# Side-chain changes in a minibinder against an Ignicoccus TRASH domain-containing protein

The target was a TRASH domain-containing protein from Ignicoccus, possibly a single domain of it.

Target sequence: MKKQRRKCMFCGRYFFEGQGIEITIGGEKFYFHSKKCALEFLKRLLEVLPPEVVLPAAQNLKRELEEAIEMKEKASTKKFGVK

Starting minibinder sequence: GPPPEIVKVEIVVEPYFDDNGNKMVEMRTIVTISDGSEVIVIERYPYDEVMYRNALKIANGEEPEDTGKEDVLLLRLVKALALILASPAVKKLQ

Backbone model:
Amino acid sequence: MKKQRRKCMFCGRYFFEGQGIEITIGGEKFYFHSKKCALEFLKRLLEVLPPEVVLPAAQNLKRELEEAIEMKEKASTKKFGVK
Amino acid sequence: GPPPEIVKVEIVVEPYFDDNGNKMVEMRTIVTISDGSEVIVIERYPYDEVMYRNALKIANGEEPEDTGKEDVLLLRLVKALALILASPAVKKLQ
Repeated sequence: MKKQRRKCMFCGRYFFEGQGIEITIGGEKFYFHSKKCALEFLKRLLEVLPPEVVLPAAQNLKRELEEAIEMKEKASTKKFGVK
Repeated sequence: GPPPEIVKVEIVVEPYFDDNGNKMVEMRTIVTISDGSEVIVIERYPYDEVMYRNALKIANGEEPEDTGKEDVLLLRLVKALALILASPAVKKLQ
């Protein structure tokens, strides 16, 4: 029985498919030997995308982070309400 | 039409034994967008209690320990990527 080897698409290092990260986008598979390589790939993908496609995703993330910040502020505040 | 939205994030963490008897963990993340498209992330690693615990926290929507921050960052970037790829502007490039 043979394990398949895959080439990390970011750094070119070969690794066995029993470990690592696979990202599937639109049926196409992208393979990385480590989280750092997967993160660097995604970072560079954002760098090459035009602003009009990035902005909506950034706005969604902004709302998500604002909600998380609001929840942290409520958790750190004593509640005296009768609400 | 309306802008794409994430309608589901499904995260499954499963320990298993590989063909050589080594204990492993698989973490599968499926991000589903309102247009029906998906981005799928599969990570496999040798069993480690700290990594497994962090993966379970992430799957349950909890904040992981500091050692799990890269997994959280990866999840956030994958969600952003899924929205970008579903956008009308990107579809026009195809």

All structures and binding effects described here were predicted by computation, and none was measured.

## The third strand and the second helix

The first variant, V41H, changed a valine in the binder's third strand that rested against Ile23 of the target. Its predicted effect on binding, judged against the starting design, was a reduction. The histidine only grazed target residues Ile21, Glu22 and Ile23, although binder Arg76 gained a contact with target Leu61. A larger, more polar ring probably fitted this hydrophobic strand surface less well than compact valine. The starting design remained the current lead.

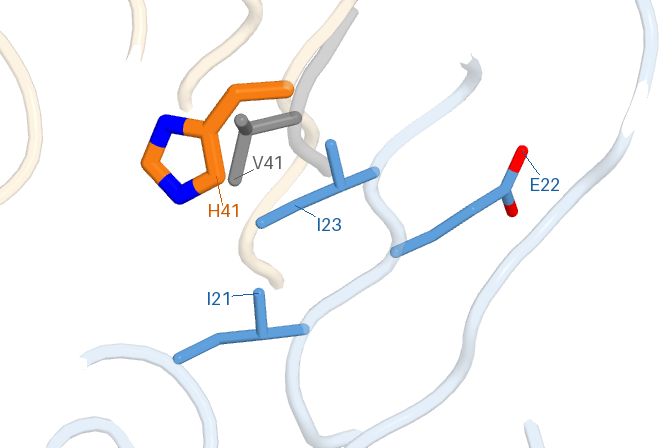
V41H beside target Ile21, Glu22 and Ile23, with the old side chain in gray, the new one in orange and target residues in blue. Dashes in these pictures mark polar contacts in a single prediction; some don't hold up in repeat predictions, and the text doesn't count them.

L73V shortened a leucine in the binder's second helix that lay against target Leu39. The variant's modelled grip was no tighter or looser than before, and the change was not kept. Valine still reached Leu39, suggesting that this contact did not need the full length of leucine.

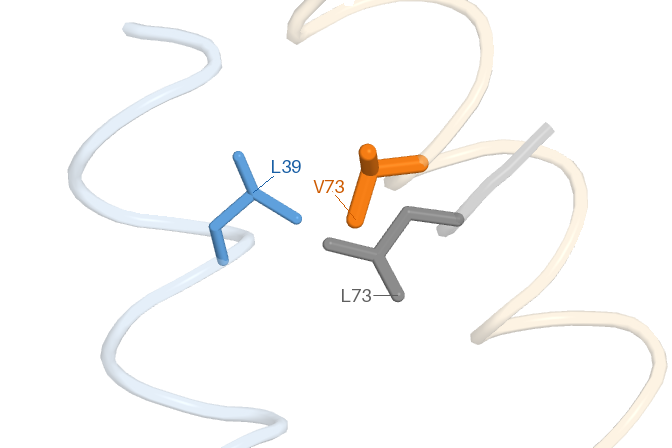
L73V shown with target Leu39.

L73E replaced the same leucine, the neighbor of target Leu39, with an acidic residue. The predicted consequence for complex formation was a gain, and this variant became the current lead. Glu73 preserved the Leu39 contact and added a salt bridge to target Lys43, which binder Leu77 now also touched. Glutamate probably suited the site because its methylene groups could cover the leucine while its carboxylate met the lysine.

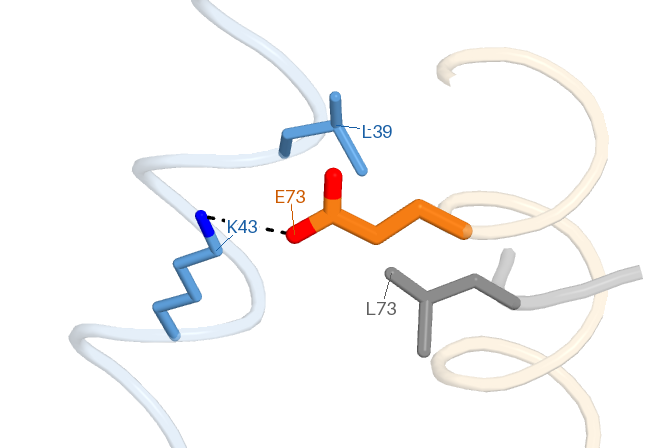
L73E shown with target Leu39 and Lys43.

Y45S removed an aromatic ring from the binder's third strand, at a position with no persistent target contact. The computed effect on binding was neutral. Serine likewise made no lasting contact, so in this pose the target appeared indifferent to the exchange. The current lead retained Tyr45.

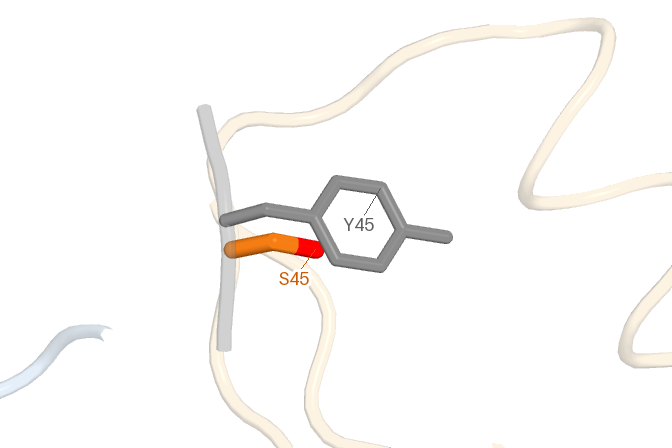
Y45S, with no target residue near enough to be drawn.

## The far end of the helix and the strand pairing

P88Y changed a proline late in the binder's second helix that had no stable contact with the target. The variant was predicted to hold the target more tightly, and it became the current lead. Tyr88 lay against target Glu52 and Val53, and the binder settled into a different pose. The backbone of binder Ile42 now hydrogen-bonded to target Thr24 instead of Glu22, displacing binder Ile40 and moving the strand pairing along by two residues. Binder Val41 lost its packing against target Ile23, while binder Asn22 and Met24 reached target Gly18. The broad ring probably supplied packing that proline could not, although the new strand register may also have contributed.

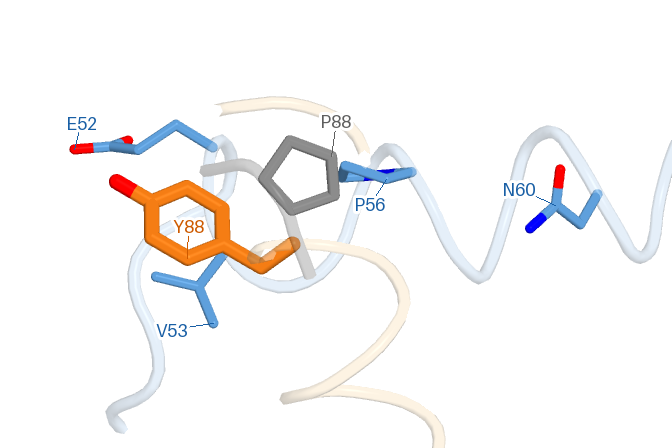
P88Y shown with target Glu52, Val53, Pro56 and Asn60.

I42Q altered the binder residue that now both paired with the backbone of target Thr24 and leaned against it. Complex formation was predicted neither to gain nor to lose, and Ile42 stayed. Glutamine gave up the packing but preserved the hydrogen bond, which suggested that the main chain did most of the work here.

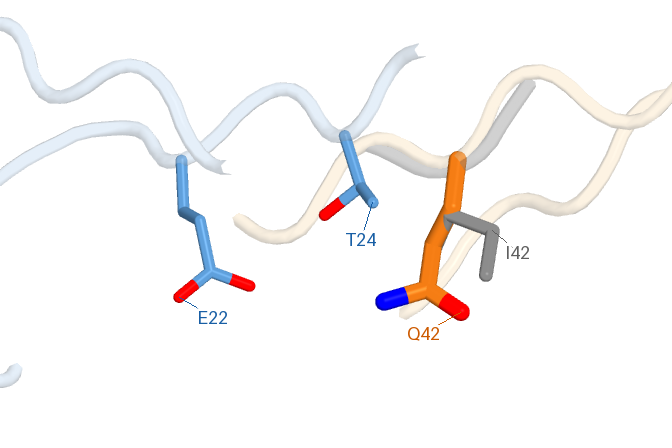
I42Q shown with target Glu22 and Thr24.

## The helix face around target Lys35 and Leu42

L77I exchanged a binder leucine in contact with target Leu42 for its isomer. Against the current lead, the predicted effect was neutral, and the change was set aside. Ile77 touched target Leu42, Lys43 and Leu46, so a wider spread of contacts brought no evident benefit. Either aliphatic side chain seemed adequate for this largely hydrophobic patch.

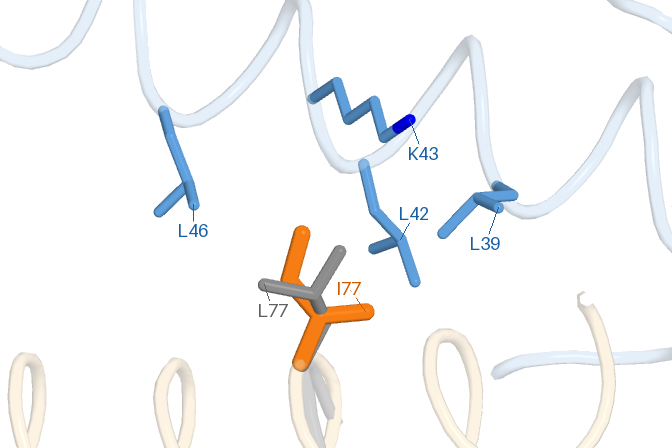
L77I shown with target Leu39, Leu42, Lys43 and Leu46.

D71N neutralized an aspartate in the binder's second helix that lay against target Lys35 and formed a salt bridge with it. The modelled grip was looser than before, so Asp71 was retained. Asparagine still touched the lysine, but offered a hydrogen bond in place of the ion pair. Because the two side chains are almost the same size, the missing negative charge was the likely cause.

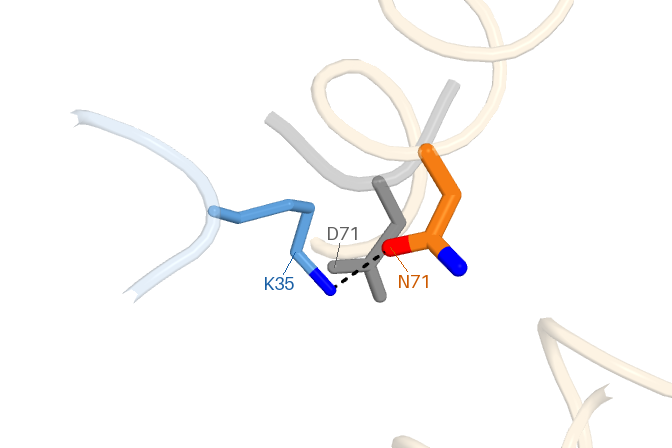
D71N shown with target Lys35.

## The patch at target Glu52 and Val53

Y88K replaced the binder tyrosine that covered target Glu52 and Val53. The predicted consequence for complex formation was a large loss, and the tyrosine was kept. Lys88 touched only Val53, despite carrying a charge complementary to Glu52. Binder Ile84 also traded target Val53 for Leu49, and binder Met51 lost contact with target Lys35. Together with the proline comparison, this suggested that the patch favored a broad ring over a flexible, positively charged chain.

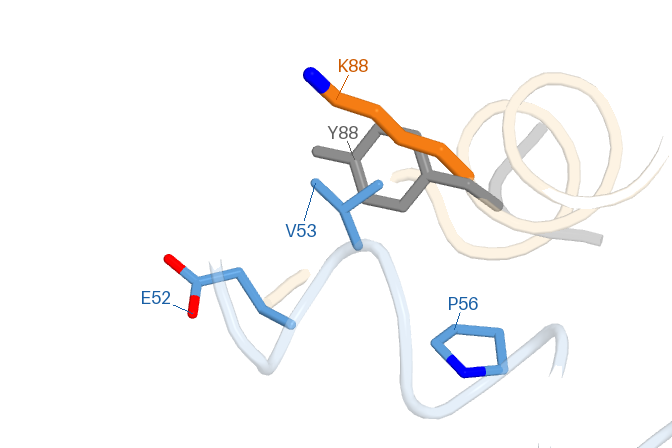
Y88K shown with target Glu52, Val53 and Pro56.

## The strand edge from target Gly20 to Thr24

Y45S was tried again, now in a binder carrying Tyr88, where Tyr45 brushed target Gly20 and Ile21. The computed effect on binding was an improvement, and the variant became the current lead, carrying L73E+P88Y+Y45S. Ser45 made only marginal contact with target Gly20, Ile21 and Lys35. Elsewhere, binder Glu43 gained a salt bridge to Lys35 and binder Leu77 a contact with target Lys43, while binder Met51 left Lys35. A small residue may have given the neighboring ion pair room to form. The earlier neutral result showed that the value of a change could depend on the rest of the design and its pose.

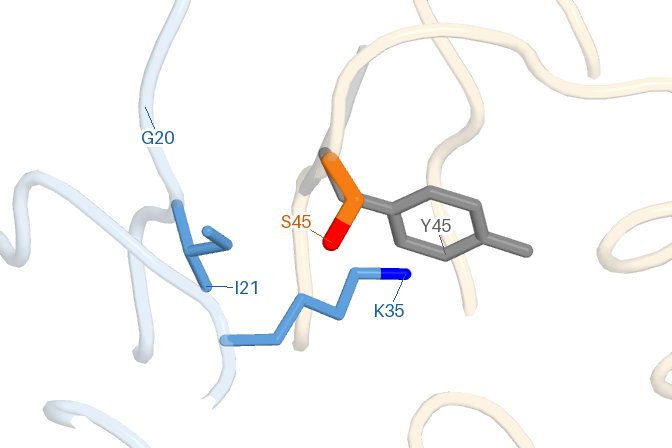
Y45S shown with target Gly20, Ile21 and Lys35.

V41F enlarged a binder valine that by now only skimmed target Ile23, Thr24 and Ile25. The variant's predicted hold on the target was much looser, and it was discarded. Phe41 did settle against target Ile21 and Ile23, but the strand slid back to its original register: binder Ile40 paired with target Thr24, binder Ile42 paired with target Glu22, and the contacts with target Gly18 disappeared. As with histidine, a ring seemed too bulky for this position, even when it was hydrophobic.

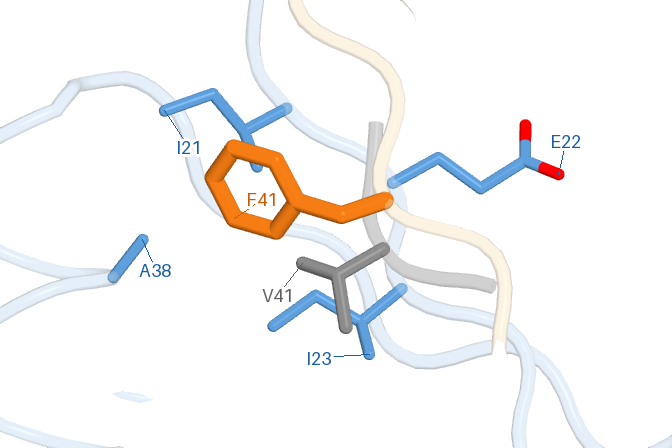
V41F shown with target Ile21, Glu22, Ile23 and Ala38, with the earlier binder superposed on the variant's pose.

R44K changed a binder arginine that engaged target Glu22 through a backbone hydrogen bond, packing and a salt bridge, while lying near the like charge of target Lys29. No difference in complex formation was predicted, and Arg44 stayed. Lysine preserved all the interactions with Glu22 and avoided the close approach to Lys29. Either long, basic side chain apparently served, and the nearby positive charge seemed to cost little.

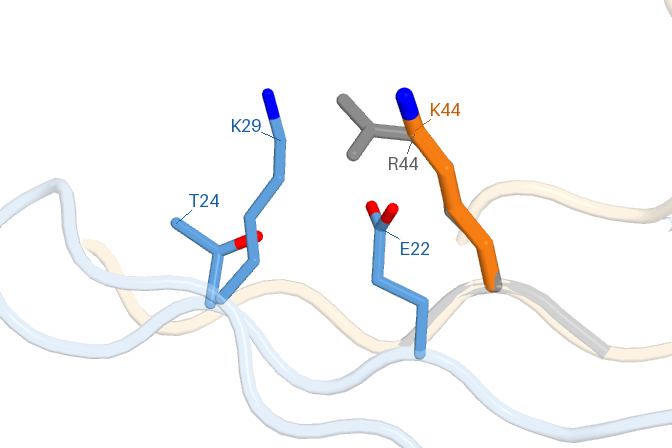
R44K shown with target Glu22, Thr24 and Lys29.

R44N put a short, neutral residue in place of the same arginine, the partner of target Glu22. The predicted effect was a large reduction in binding, and the current lead was unchanged. Asn44 lost the interactions with Glu22 and bonded to the backbone of target Gly20 as the strand returned to its original register. A new contact between binder Pro3 and target Asn60 did not compensate. Since lysine had been tolerated, length and positive charge probably helped to secure the newer register.

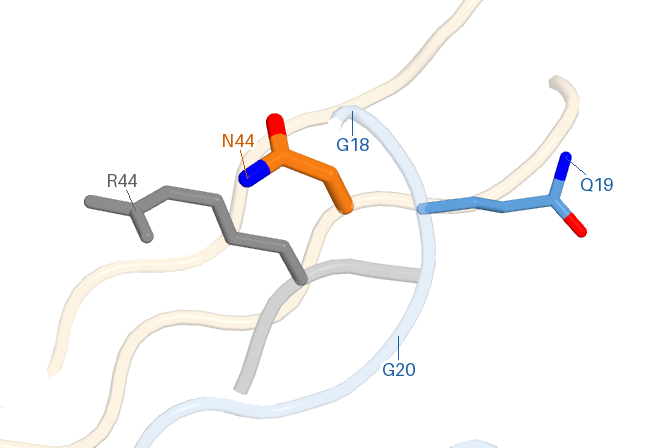
R44N shown with target Gly18, Gln19 and Gly20, with the earlier binder superposed on the variant's pose.

E43D shortened a binder glutamate that rested on target Ile23 and formed a salt bridge with target Lys35. The modelled grip was far looser than before, so Glu43 was kept. Aspartate maintained the salt bridge but lay against target Ile21 instead, and the original strand pairing returned. Charge alone was therefore insufficient, and the extra methylene of glutamate may have been needed to reach Lys35 from the newer register.

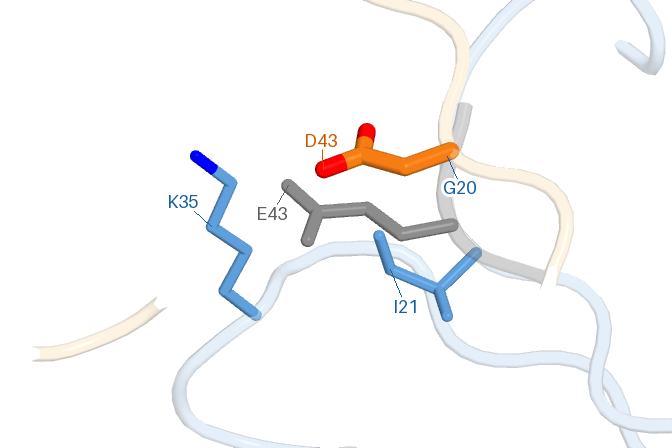
E43D shown with target Gly20, Ile21 and Lys35, with the earlier binder superposed on the variant's pose.

S45Q lengthened the binder serine that sat in loose contact with target Gly20, Ile21 and Lys35. The computed consequence for complex formation was a large loss, and serine was retained. Gln45 only grazed target Gln19 and Lys35, while the strand reverted and the Gly18 contacts were lost. These slight local contacts did not explain the size of the effect, though serine's advantage over both glutamine and tyrosine suggested limited room in the newer pose.

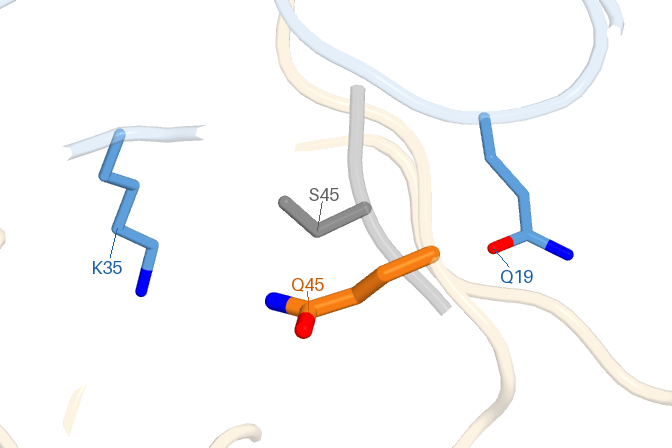
S45Q shown with target Gln19 and Lys35, with the earlier binder superposed on the variant's pose.

## The helix contacts at target Lys43 and Pro56

E73A truncated the binder glutamate that touched target Leu39 and paired with target Lys43. The predicted effect on binding was a marked reduction, and Glu73 stayed. Alanine still met Leu39, but the salt bridge was gone and the strand again took up its original register. Leucine, valine, alanine and glutamate had all reached Leu39, so the ion pair was most likely what set glutamate apart.

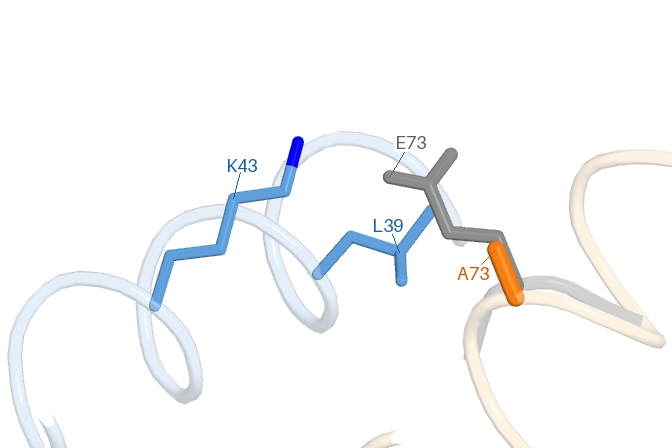
E73A shown with target Leu39 and Lys43.

K91R changed a lysine near the end of the binder's second helix that lay against target Pro56. The variant's expected hold on the target was no tighter or looser, and the change was not adopted. Arginine maintained the Pro56 contact and added a hydrogen bond to target Gln59. Such a peripheral bond may have been worth little in competition with water.

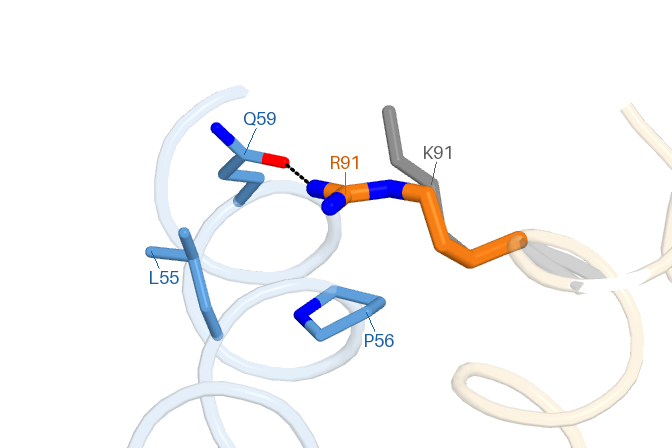
K91R shown with target Leu55, Pro56 and Gln59.

## The complex and the target's preferences

The best design overall carried L73E+P88Y+Y45S. It was predicted to bind far better than the starting design, and its interface was modelled with confidence.

Final minibinder sequence: GPPPEIVKVEIVVEPYFDDNGNKMVEMRTIVTISDGSEVIVIERSPYDEVMYRNALKIANGEEPEDTGKEDVELLRLVKALALILASYAVKKLQ

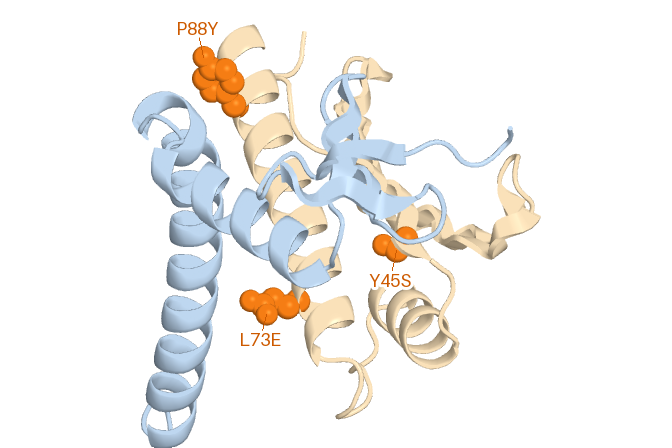
The whole final complex, with the target in pale blue, the binder in pale orange and the side chains that differ from the start as orange spheres.

The predictions favored a binder that paired a strand with the target's edge and laid a helix across its helical surface. On the strand, the backbones of binder positions 42 and 44 bonded to target Thr24 and Glu22. Position 42 tolerated isoleucine or glutamine, position 43 needed the reach of glutamate toward target Lys35, and position 44 needed a long, basic side chain for Glu22. Small residues were preferred on either side, with valine at 41 and, in the final pose, serine at 45.

On the helix, the predictions favored acidic residues at binder positions 71 and 73, facing target Lys35 and Lys43, and tyrosine at 88, covering target Glu52 and Val53. Position 77 accepted leucine or isoleucine, and position 91 lysine or arginine. Binder Leu74, Leu81 and Ile84 supplied further hydrophobic contact but were never varied.

The changes to avoid were rings at 41, a shorter acid at 43, a short neutral residue at 44, larger side chains at 45, neutral residues at 71 or 73, and lysine or proline at 88. Most of the large predicted losses coincided with a return to the original strand register, so preserving that pairing of binder Ile42 with target Thr24 appeared to matter more than adding isolated contacts.